Researcher: The target is a VOC domain-containing protein from Actinomycetota: MTIRRIVPNVVTQDIEESRRFYSDFLGMDVRMDEPGFLMLASPGNPTAQMTVVSPTADSWDPHTSRSTVAVEVEDVDAACAAAERQGYQVVYPLTTEPWGIRRFFVRAPDGSVINVHSHA

The starting binder is an antibody Fv: VH: EVQLVQSGAEVKKPGESLKISCQAFGYDDPYSSTEWIRQMPGQGLEWIGLIIPEYGSTNYNENFKGQATLSADKSSSTAYLQWSSLKASDTAMYFCARSNWFYFAANYIQYWGQGTMVTVSS VL: DVVMTQTPLSLPVTPGEPASISCTSGQSLLYAEGISLLHWYLQKPGQSPKLLIYKASKRYSGVPDRFSGSGSGTDFTLKISRVEAEDVGVYFCSQSIQKPITFGQGTKLEIK

A model of the two together, with the target as the first chain:
Amino acid sequence: MTIRRIVPNVVTQDIEESRRFYSDFLGMDVRMDEPGFLMLASPGNPTAQMTVVSPTADSWDPHTSRSTVAVEVEDVDAACAAAERQGYQVVYPLTTEPWGIRRFFVRAPDGSVINVHSHA
Amino acid sequence: EVQLVQSGAEVKKPGESLKISCQAFGYDDPYSSTEWIRQMPGQGLEWIGLIIPEYGSTNYNENFKGQATLSADKSSSTAYLQWSSLKASDTAMYFCARSNWFYFAANYIQYWGQGTMVTVSS
Amino acid sequence: DVVMTQTPLSLPVTPGEPASISCTSGQSLLYAEGISLLHWYLQKPGQSPKLLIYKASKRYSGVPDRFSGSGSGTDFTLKISRVEAEDVGVYFCSQSIQKPITFGQGTKLEIK
Repeated sequence: MTIRRIVPNVVTQDIEESRRFYSDFLGMDVRMDEPGFLMLASPGNPTAQMTVVSPTADSWDPHTSRSTVAVEVEDVDAACAAAERQGYQVVYPLTTEPWGIRRFFVRAPDGSVINVHSHA
Repeated sequence: EVQLVQSGAEVKKPGESLKISCQAFGYDDPYSSTEWIRQMPGQGLEWIGLIIPEYGSTNYNENFKGQATLSADKSSSTAYLQWSSLKASDTAMYFCARSNWFYFAANYIQYWGQGTMVTVSS
Repeated sequence: DVVMTQTPLSLPVTPGEPASISCTSGQSLLYAEGISLLHWYLQKPGQSPKLLIYKASKRYSGVPDRFSGSGSGTDFTLKISRVEAEDVGVYFCSQSIQKPITFGQGTKLEIK
């Protein structure tokens, strides 16, 4: 299983406070700015990315607040099969989303929810 | 903001091949997809497929598998559309485009190239 | 493939008057409550298409507020409250709920 990308996802009740912290203080570029959703990246290293979400009805993806880390893998089907064989709890079933990703969510041993996905 | 600049118009004969380039200028997210869409004379937009240049991953409209080939050169921020064995019915304006990112996914097309007119006639 | 149907295909309008374009999909574009994956593009004469409205009702950056989108599920409307000369061109709706991405036939807006 090849990990292609790891993206932290921060859940907040105040998107504007988070924008000031990550953009104004830490100097990240805002790449997407939608109601209840920010995607940020380092201007000097564009592979360094994160998302900030507010759990609102306006989210373009109603599941964005469920996970703390998104992990992009080369083969999400193999990853899901491995999670089931090893007895990990799949909390969102393997689904092909209409915008072009295929994903499942799994609970890590610490209780956090990991979004495991690949591009479809 | 991204600007997409495509290679110039081409006049081809049936049976010839085609290679169109699409170079990105400005900030270019390495995980964004490059979409390819054609517009037949009169109207009508057809999605050909996409490539994610960082991975080389592609997704094709089933109607164009075996005809269209998408590729990218990450070092030059350039994507390519290749088309084998052109027919007169392939006469169209060919666009490259970039989708906006929503949490690892393209949702809508945000930036369009200027288009490359391809005319296929005997 | 998801069939997208626009009406009217030709729309002559007097400057200053409102305009309305309808887009109907062959299946629901509803991804989640309040989120329909339907987008509107404007192709001005001699230009490439440009994004106007995304997710049925959200105005893209720089788009004048005289443009508005509405609808959910299968039926969508683009409205222009007061048509200006710069609004001429072909309007396309598009769905992104499944691949291949598909477009309506286009509505040509003209000043009469």

How does it sit?

Modeller: VH Tyr27, Pro30 and Tyr31 cover the target's Pro46 region, VH Tyr55 reaches target Glu72, and CDR-H3 lies against target Met32 and Trp99. VL meets the target loops around Trp60 and Pro98. Every structure and binding outcome here is a computed prediction, not a measurement. Numbering runs sequentially along each chain, and residues without VH or VL belong to the target.

Researcher: What do VH p.Tyr31Arg and VH p.Phe102Leu do?

Modeller: The tyrosine rests on Arg5, Thr47 and Gln49, the phenylalanine on Met32. Predicted binding is reduced against the template, meaning the best design so far. No reliable pose emerges, though arginine might repel Arg5.

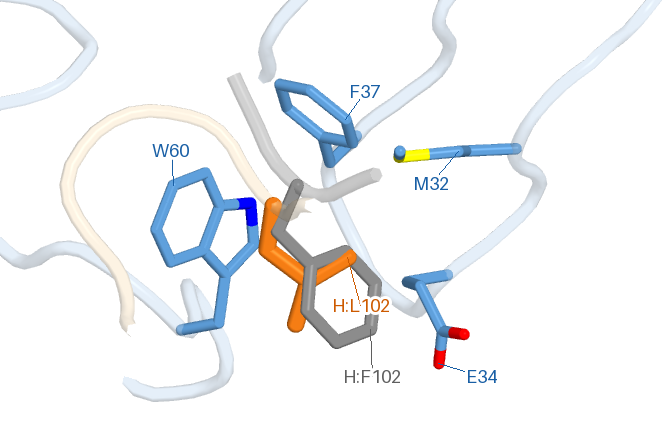
VH p.Phe102Leu overlaid on the template pose near Met32 and Phe37, with the old side chain gray, the new orange and target residues blue. These views use one predicted model apiece and draw its polar contacts as dashes; the text counts only contacts that most of the models share.

Researcher: And VH p.Phe102Gly with VH p.Tyr103Glu?

Modeller: The phenylalanine contacts Met32, while the tyrosine grazes residues including Ile101 and Asn115. This pair reduces predicted binding, and the pose is too uncertain to say why.

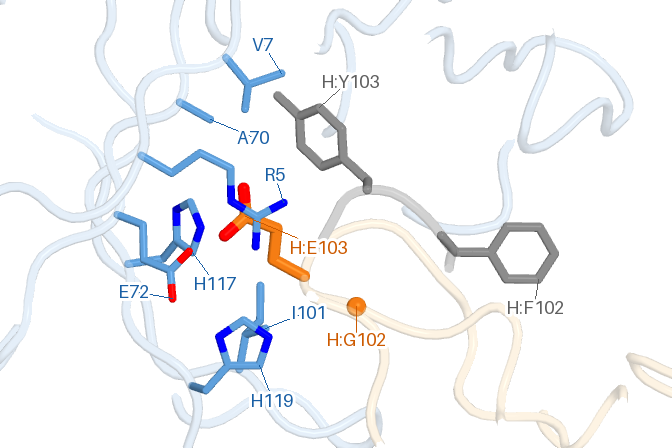
VH p.Phe102Gly and VH p.Tyr103Glu overlaid on the template pose near Arg5, Ile101 and His117.

Researcher: VH p.Ile52Leu with VH p.Tyr103Arg?

Modeller: The isoleucine leans on His119, and the tyrosine has those same faint contacts. Predicted binding is reduced, with no dependable structure to explain it.

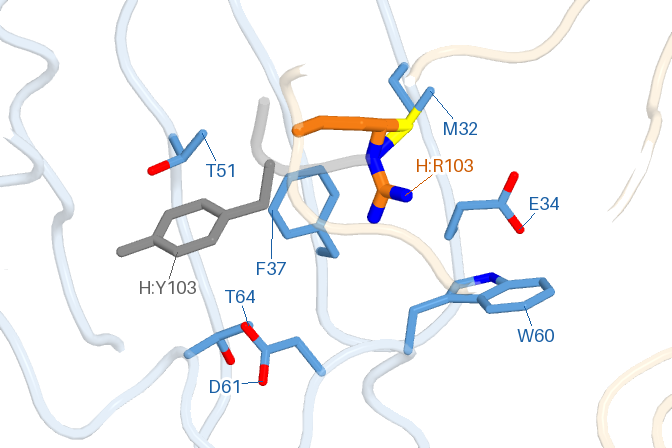
VH p.Tyr103Arg with Glu34, Trp60 and Asp61.

Researcher: What about VH p.Asn107Gly and VL p.Lys99Leu?

Modeller: Both old residues brush Trp99, and the lysine also Gly100. The design has reduced predicted binding. Its placement is uncertain, so the cause stays open.

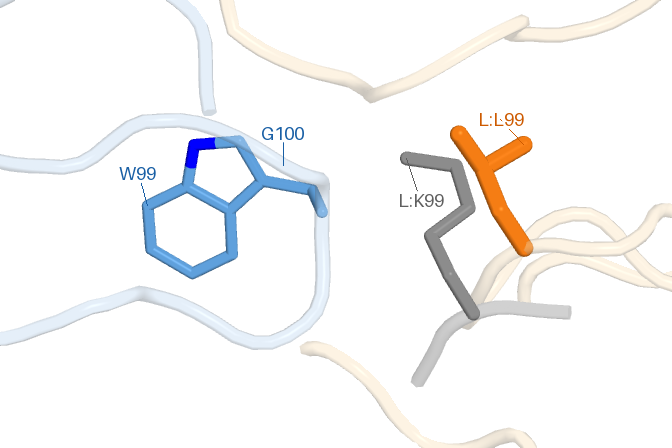
VL p.Lys99Leu with Trp99 and Gly100.

Researcher: VH p.Tyr103Asp plus VL p.Tyr31Phe?

Modeller: VH Tyr103 touches lightly, whereas VL Tyr31 hydrogen-bonds to Asp61 and Glu97 and lies against Pro62, Pro98 and Trp99. Predicted binding is reduced. The pose is unresolved, but phenylalanine lacks the hydrogen-bonding hydroxyl, which may contribute.

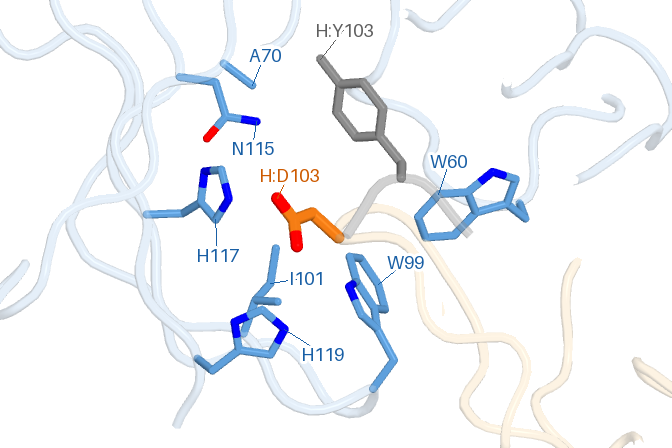
VH p.Tyr103Asp overlaid on the template pose near Trp99, Ile101 and Asn115.

Researcher: VH p.Tyr55Lys and VH p.Phe102Trp?

Modeller: The tyrosine sits against Arg4, Glu72 and His119, hydrogen-bonding to Glu72; the phenylalanine meets Met32. These swaps reduce predicted binding. Without a trustworthy pose, lost tyrosine packing is only a guess.

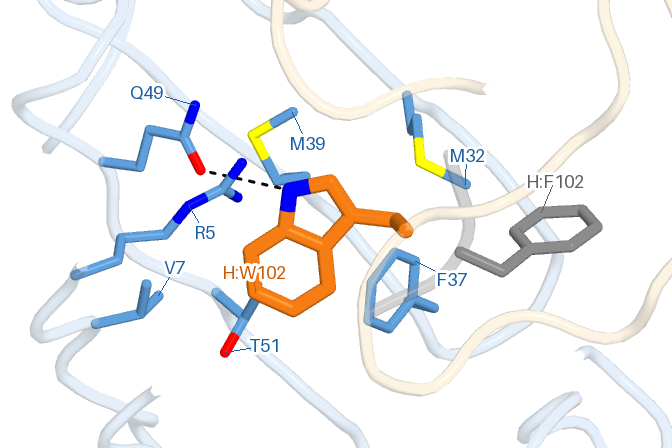
VH p.Phe102Trp with Met32, Phe37 and Met39.

Researcher: How do VH p.Asp28Thr and VH p.Ala105Ser fare?

Modeller: The aspartate has no stable contact, and the alanine rests on Trp99. Predicted binding is improved, making this the template. The threonine skims Pro46, and the serine forms a backbone-to-backbone hydrogen bond with Trp99. VH Tyr103 and VH Phe104 gain packing against Ile101, and the former bonds to Asn115, although VL Tyr54 loses its Glu34 bond. CDR-H3 may seat better, but neither swap can take sole credit.

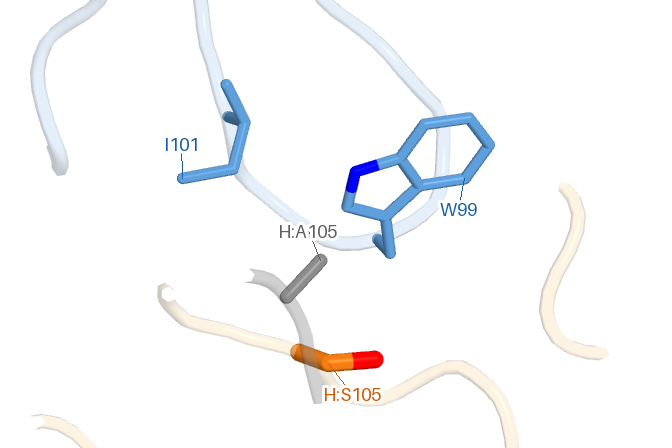
VH p.Ala105Ser with Trp99 and Ile101.

Researcher: VH p.Tyr55Trp with VH p.Phe104Met?

Modeller: The tyrosine holds Arg4, Glu72 and His119; the phenylalanine touches Ile101 and His119. Predicted binding is reduced. Tryptophan keeps only Arg4, methionine meets Thr64 instead, and VL Lys58 loses its salt bridge to Asp58. Those losses probably outweigh VL Tyr54's restored Glu34 bond.

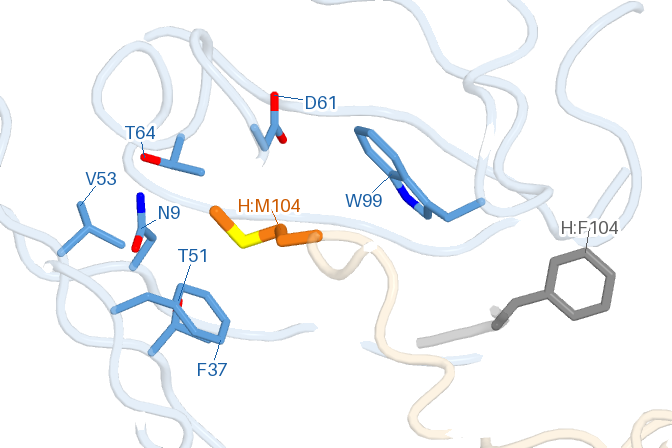
VH p.Phe104Met near Phe37, Thr64 and Trp99, with the template overlaid on the new pose.

Researcher: And VH p.Tyr55Ser with VH p.Ser57Pro?

Modeller: The tyrosine has those same partners, while VH Ser57 has no steady one. The result is reduced predicted binding. The new serine bonds to Glu72 and, through its backbone, Arg4; proline grazes His119. The ring's packing is gone and VH Phe104 leaves Ile101 and His119, so hydrogen bonds apparently cannot compensate.

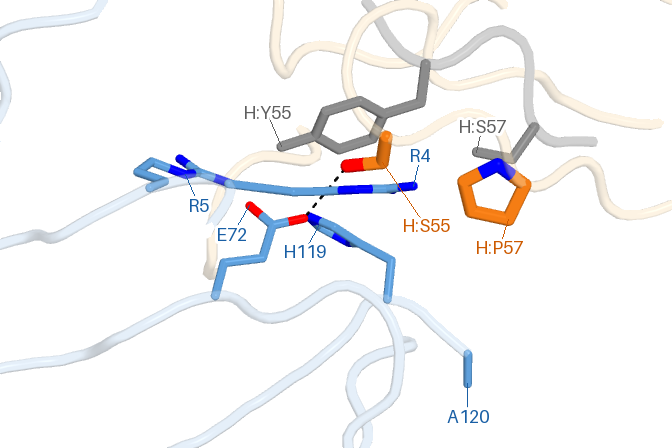
VH p.Tyr55Ser and VH p.Ser57Pro with Arg4, Glu72 and His119.

Researcher: VH p.Tyr27Phe and VH p.Asn59Leu?

Modeller: The tyrosine lies on Arg31 and Ala41, and the asparagine just reaches Ala120. Predicted binding is reduced. Both swaps remove polar groups, but no reliable pose ties that to the outcome.

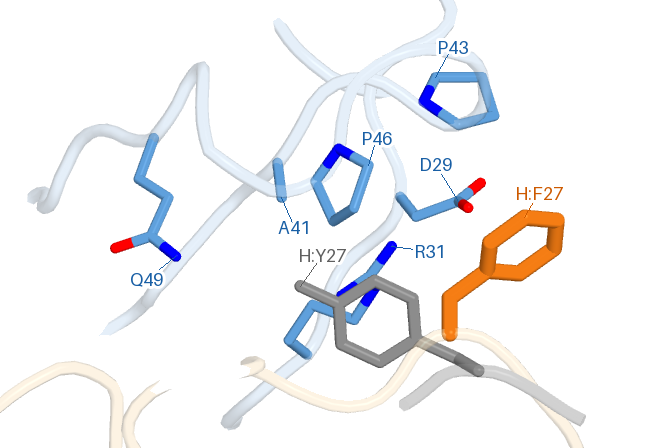
VH p.Tyr27Phe with Arg31, Ala41 and Pro46.

Researcher: What of VH p.Tyr27Lys with VH p.Tyr108Phe?

Modeller: The first tyrosine contacts Arg31 and Ala41; the second hydrogen-bonds to Glu34. Predicted binding is essentially unchanged, so the template stays. Lysine forms a salt bridge with Asp29, while phenylalanine has no lasting contact. Gain and loss may cancel.

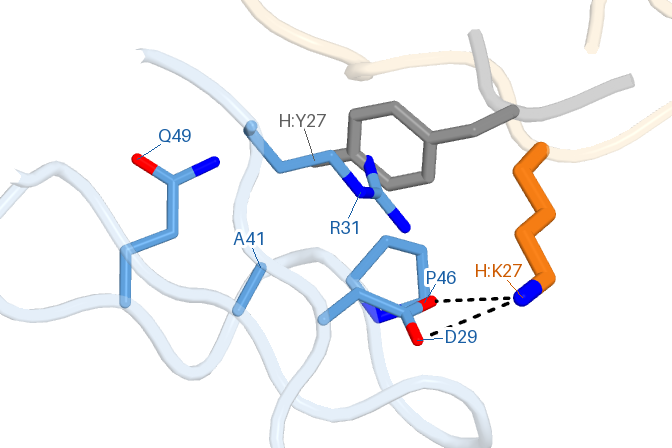
VH p.Tyr27Lys with Asp29, Arg31 and Ala41.

Researcher: VH p.Asn100Pro with VH p.Phe102Gly?

Modeller: The asparagine brushes Met32 and Glu34. The phenylalanine now lies against Phe37, Met39 and Thr51, its backbone bonded to Arg5. Together the swaps improve predicted binding, and both enter the template. Proline settles on Met32, and glycine's backbone bonds to His119. VH Trp101 gains Phe37 packing and a Gln49 bond, and VH Tyr103 bonds to Arg103, though VH Phe104 leaves Ile101 and His119. Removing the ring plausibly makes room for the tryptophan. The same glycine accompanies reduced predicted binding beside VH p.Tyr103Glu, so context seems to matter.

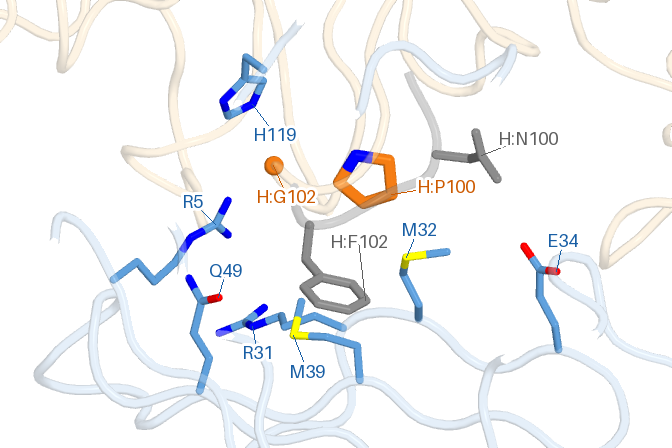
VH p.Asn100Pro and VH p.Phe102Gly with Arg5, Met32 and His119.

Researcher: VH p.Gln110Gly and VL p.Ala32Ser?

Modeller: The glutamine has no steady partner, and the alanine skims Pro62. Predicted binding is improved, and this design becomes the template. Contacts at both positions stay the same. Elsewhere, VH Tyr108 trades its Glu34 bond for Trp60 packing and VL Lys55 bonds to Ser59's backbone, while some packing against Trp99 and Glu34 disappears. The effect may be indirect.

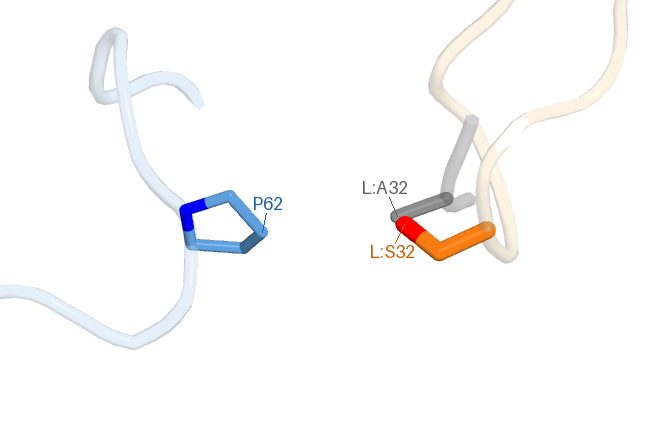
VL p.Ala32Ser with Pro62.

Researcher: How about VH p.Tyr103Glu with VL p.Ile35Val?

Modeller: The tyrosine now hydrogen-bonds to Asp61, Arg103 and Asn115 and nestles against Trp99, Ile101 and His117. The isoleucine touches Pro62. Predicted binding is reduced. The pose shifts: glutamate makes a salt bridge with Arg5, bonds to Trp99 and His119 and keeps Ile101, while valine meets Trp60. Charge pairing seems a poor substitute for the tyrosine's network.

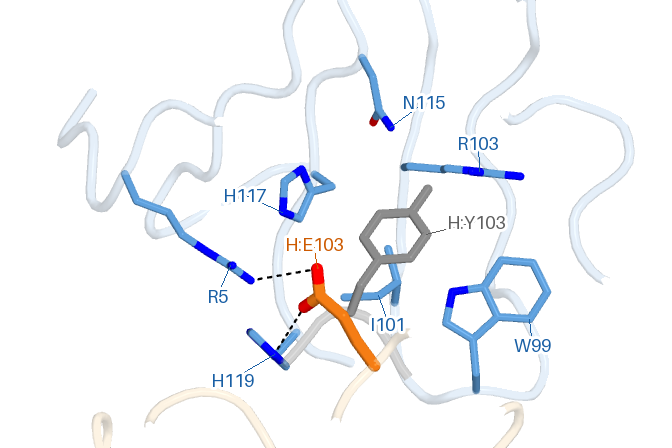
VH p.Tyr103Glu with Arg5, Trp99, Arg103 and Asn115.

Researcher: VH p.Trp101Gly with VL p.Ile35Val?

Modeller: The tryptophan covers Met32, Phe37, Met39 and Thr51 and bonds to Gln49; the isoleucine contacts Pro62. Predicted binding is greatly reduced. Glycine holds nothing steadily, and valine only grazes Asp58 and Ser59. VH Phe104 moves onto Phe37 and Thr51 but apparently cannot replace the indole on this largely hydrophobic patch.

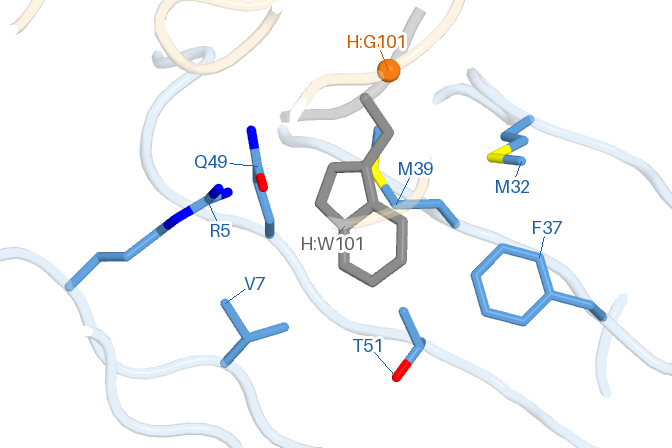
VH p.Trp101Gly with Met32, Phe37, Met39 and Gln49.

Researcher: And VH p.Trp101Gly with VH p.Ala106Pro?

Modeller: The tryptophan fills that same patch, and the alanine has no stable contact. Here too, predicted binding is greatly reduced. Glycine scarcely reaches Met32 and Met39, proline rests on Met32, and VH Tyr103 loses its Trp99 packing and Arg103 bond. The missing tryptophan is the likeliest shared cause, though neither design isolates it.

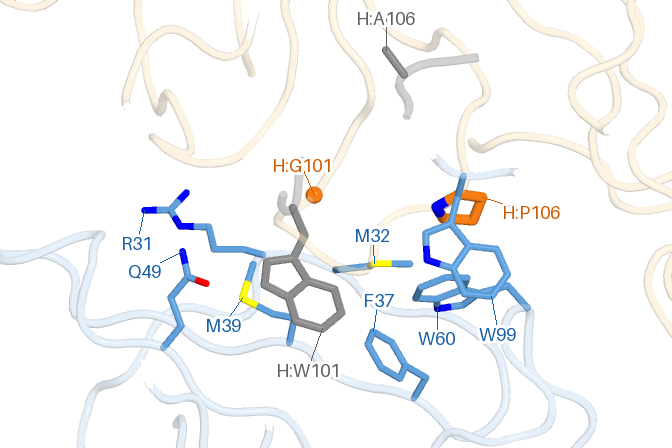
VH p.Trp101Gly and VH p.Ala106Pro with Met32, Phe37 and Trp99.

Researcher: Which design is best overall?

Modeller: The one carrying VH p.Asp28Thr, p.Asn100Pro, p.Phe102Gly, p.Ala105Ser and p.Gln110Gly, plus VL p.Ala32Ser: VH: EVQLVQSGAEVKKPGESLKISCQAFGYTDPYSSTEWIRQMPGQGLEWIGLIIPEYGSTNYNENFKGQATLSADKSSSTAYLQWSSLKASDTAMYFCARSPWGYFSANYIGYWGQGTMVTVSS VL: DVVMTQTPLSLPVTPGEPASISCTSGQSLLYSEGISLLHWYLQKPGQSPKLLIYKASKRYSGVPDRFSGSGSGTDFTLKISRVEAEDVGVYFCSQSIQKPITFGQGTKLEIK

Its predicted binding is greatly improved over the start, with moderate confidence in the modelled interface.

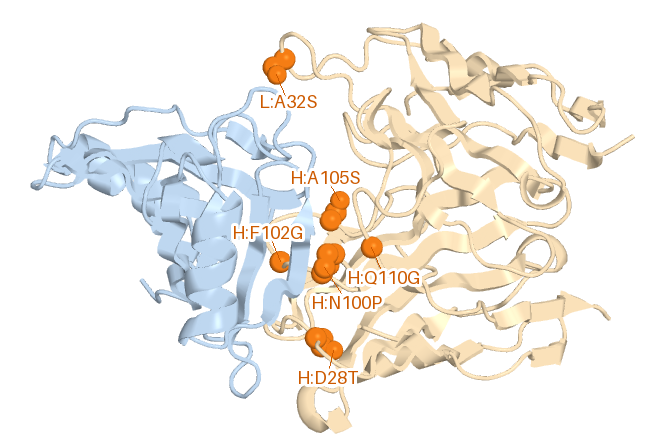
The whole final complex, target pale blue and binder pale orange, with side chains that differ from the start as orange spheres.

Researcher: What does this target want from a binder?

Modeller: The predictions favor two aromatic anchors in CDR-H3. VH Trp101 covers Met32, Phe37 and Met39, while VH Tyr103 combines ring packing with hydrogen bonds to Asp61, Arg103 and Asn115. Around them, they favor VH Pro100 against Met32 and small residues making backbone bonds, VH Gly102 and VH Ser105. Further out, VH Tyr55 and VL Tyr31 offer rings and hydrogen bonds to Glu72 and Glu97 respectively, and VL Lys58 supplies a positive charge for Asp58.

They disfavor stripping VH Trp101 to glycine, placing a charge at VH position 103, or replacing those outer tyrosines. Because every swap comes paired with another, each single-position preference remains an inference.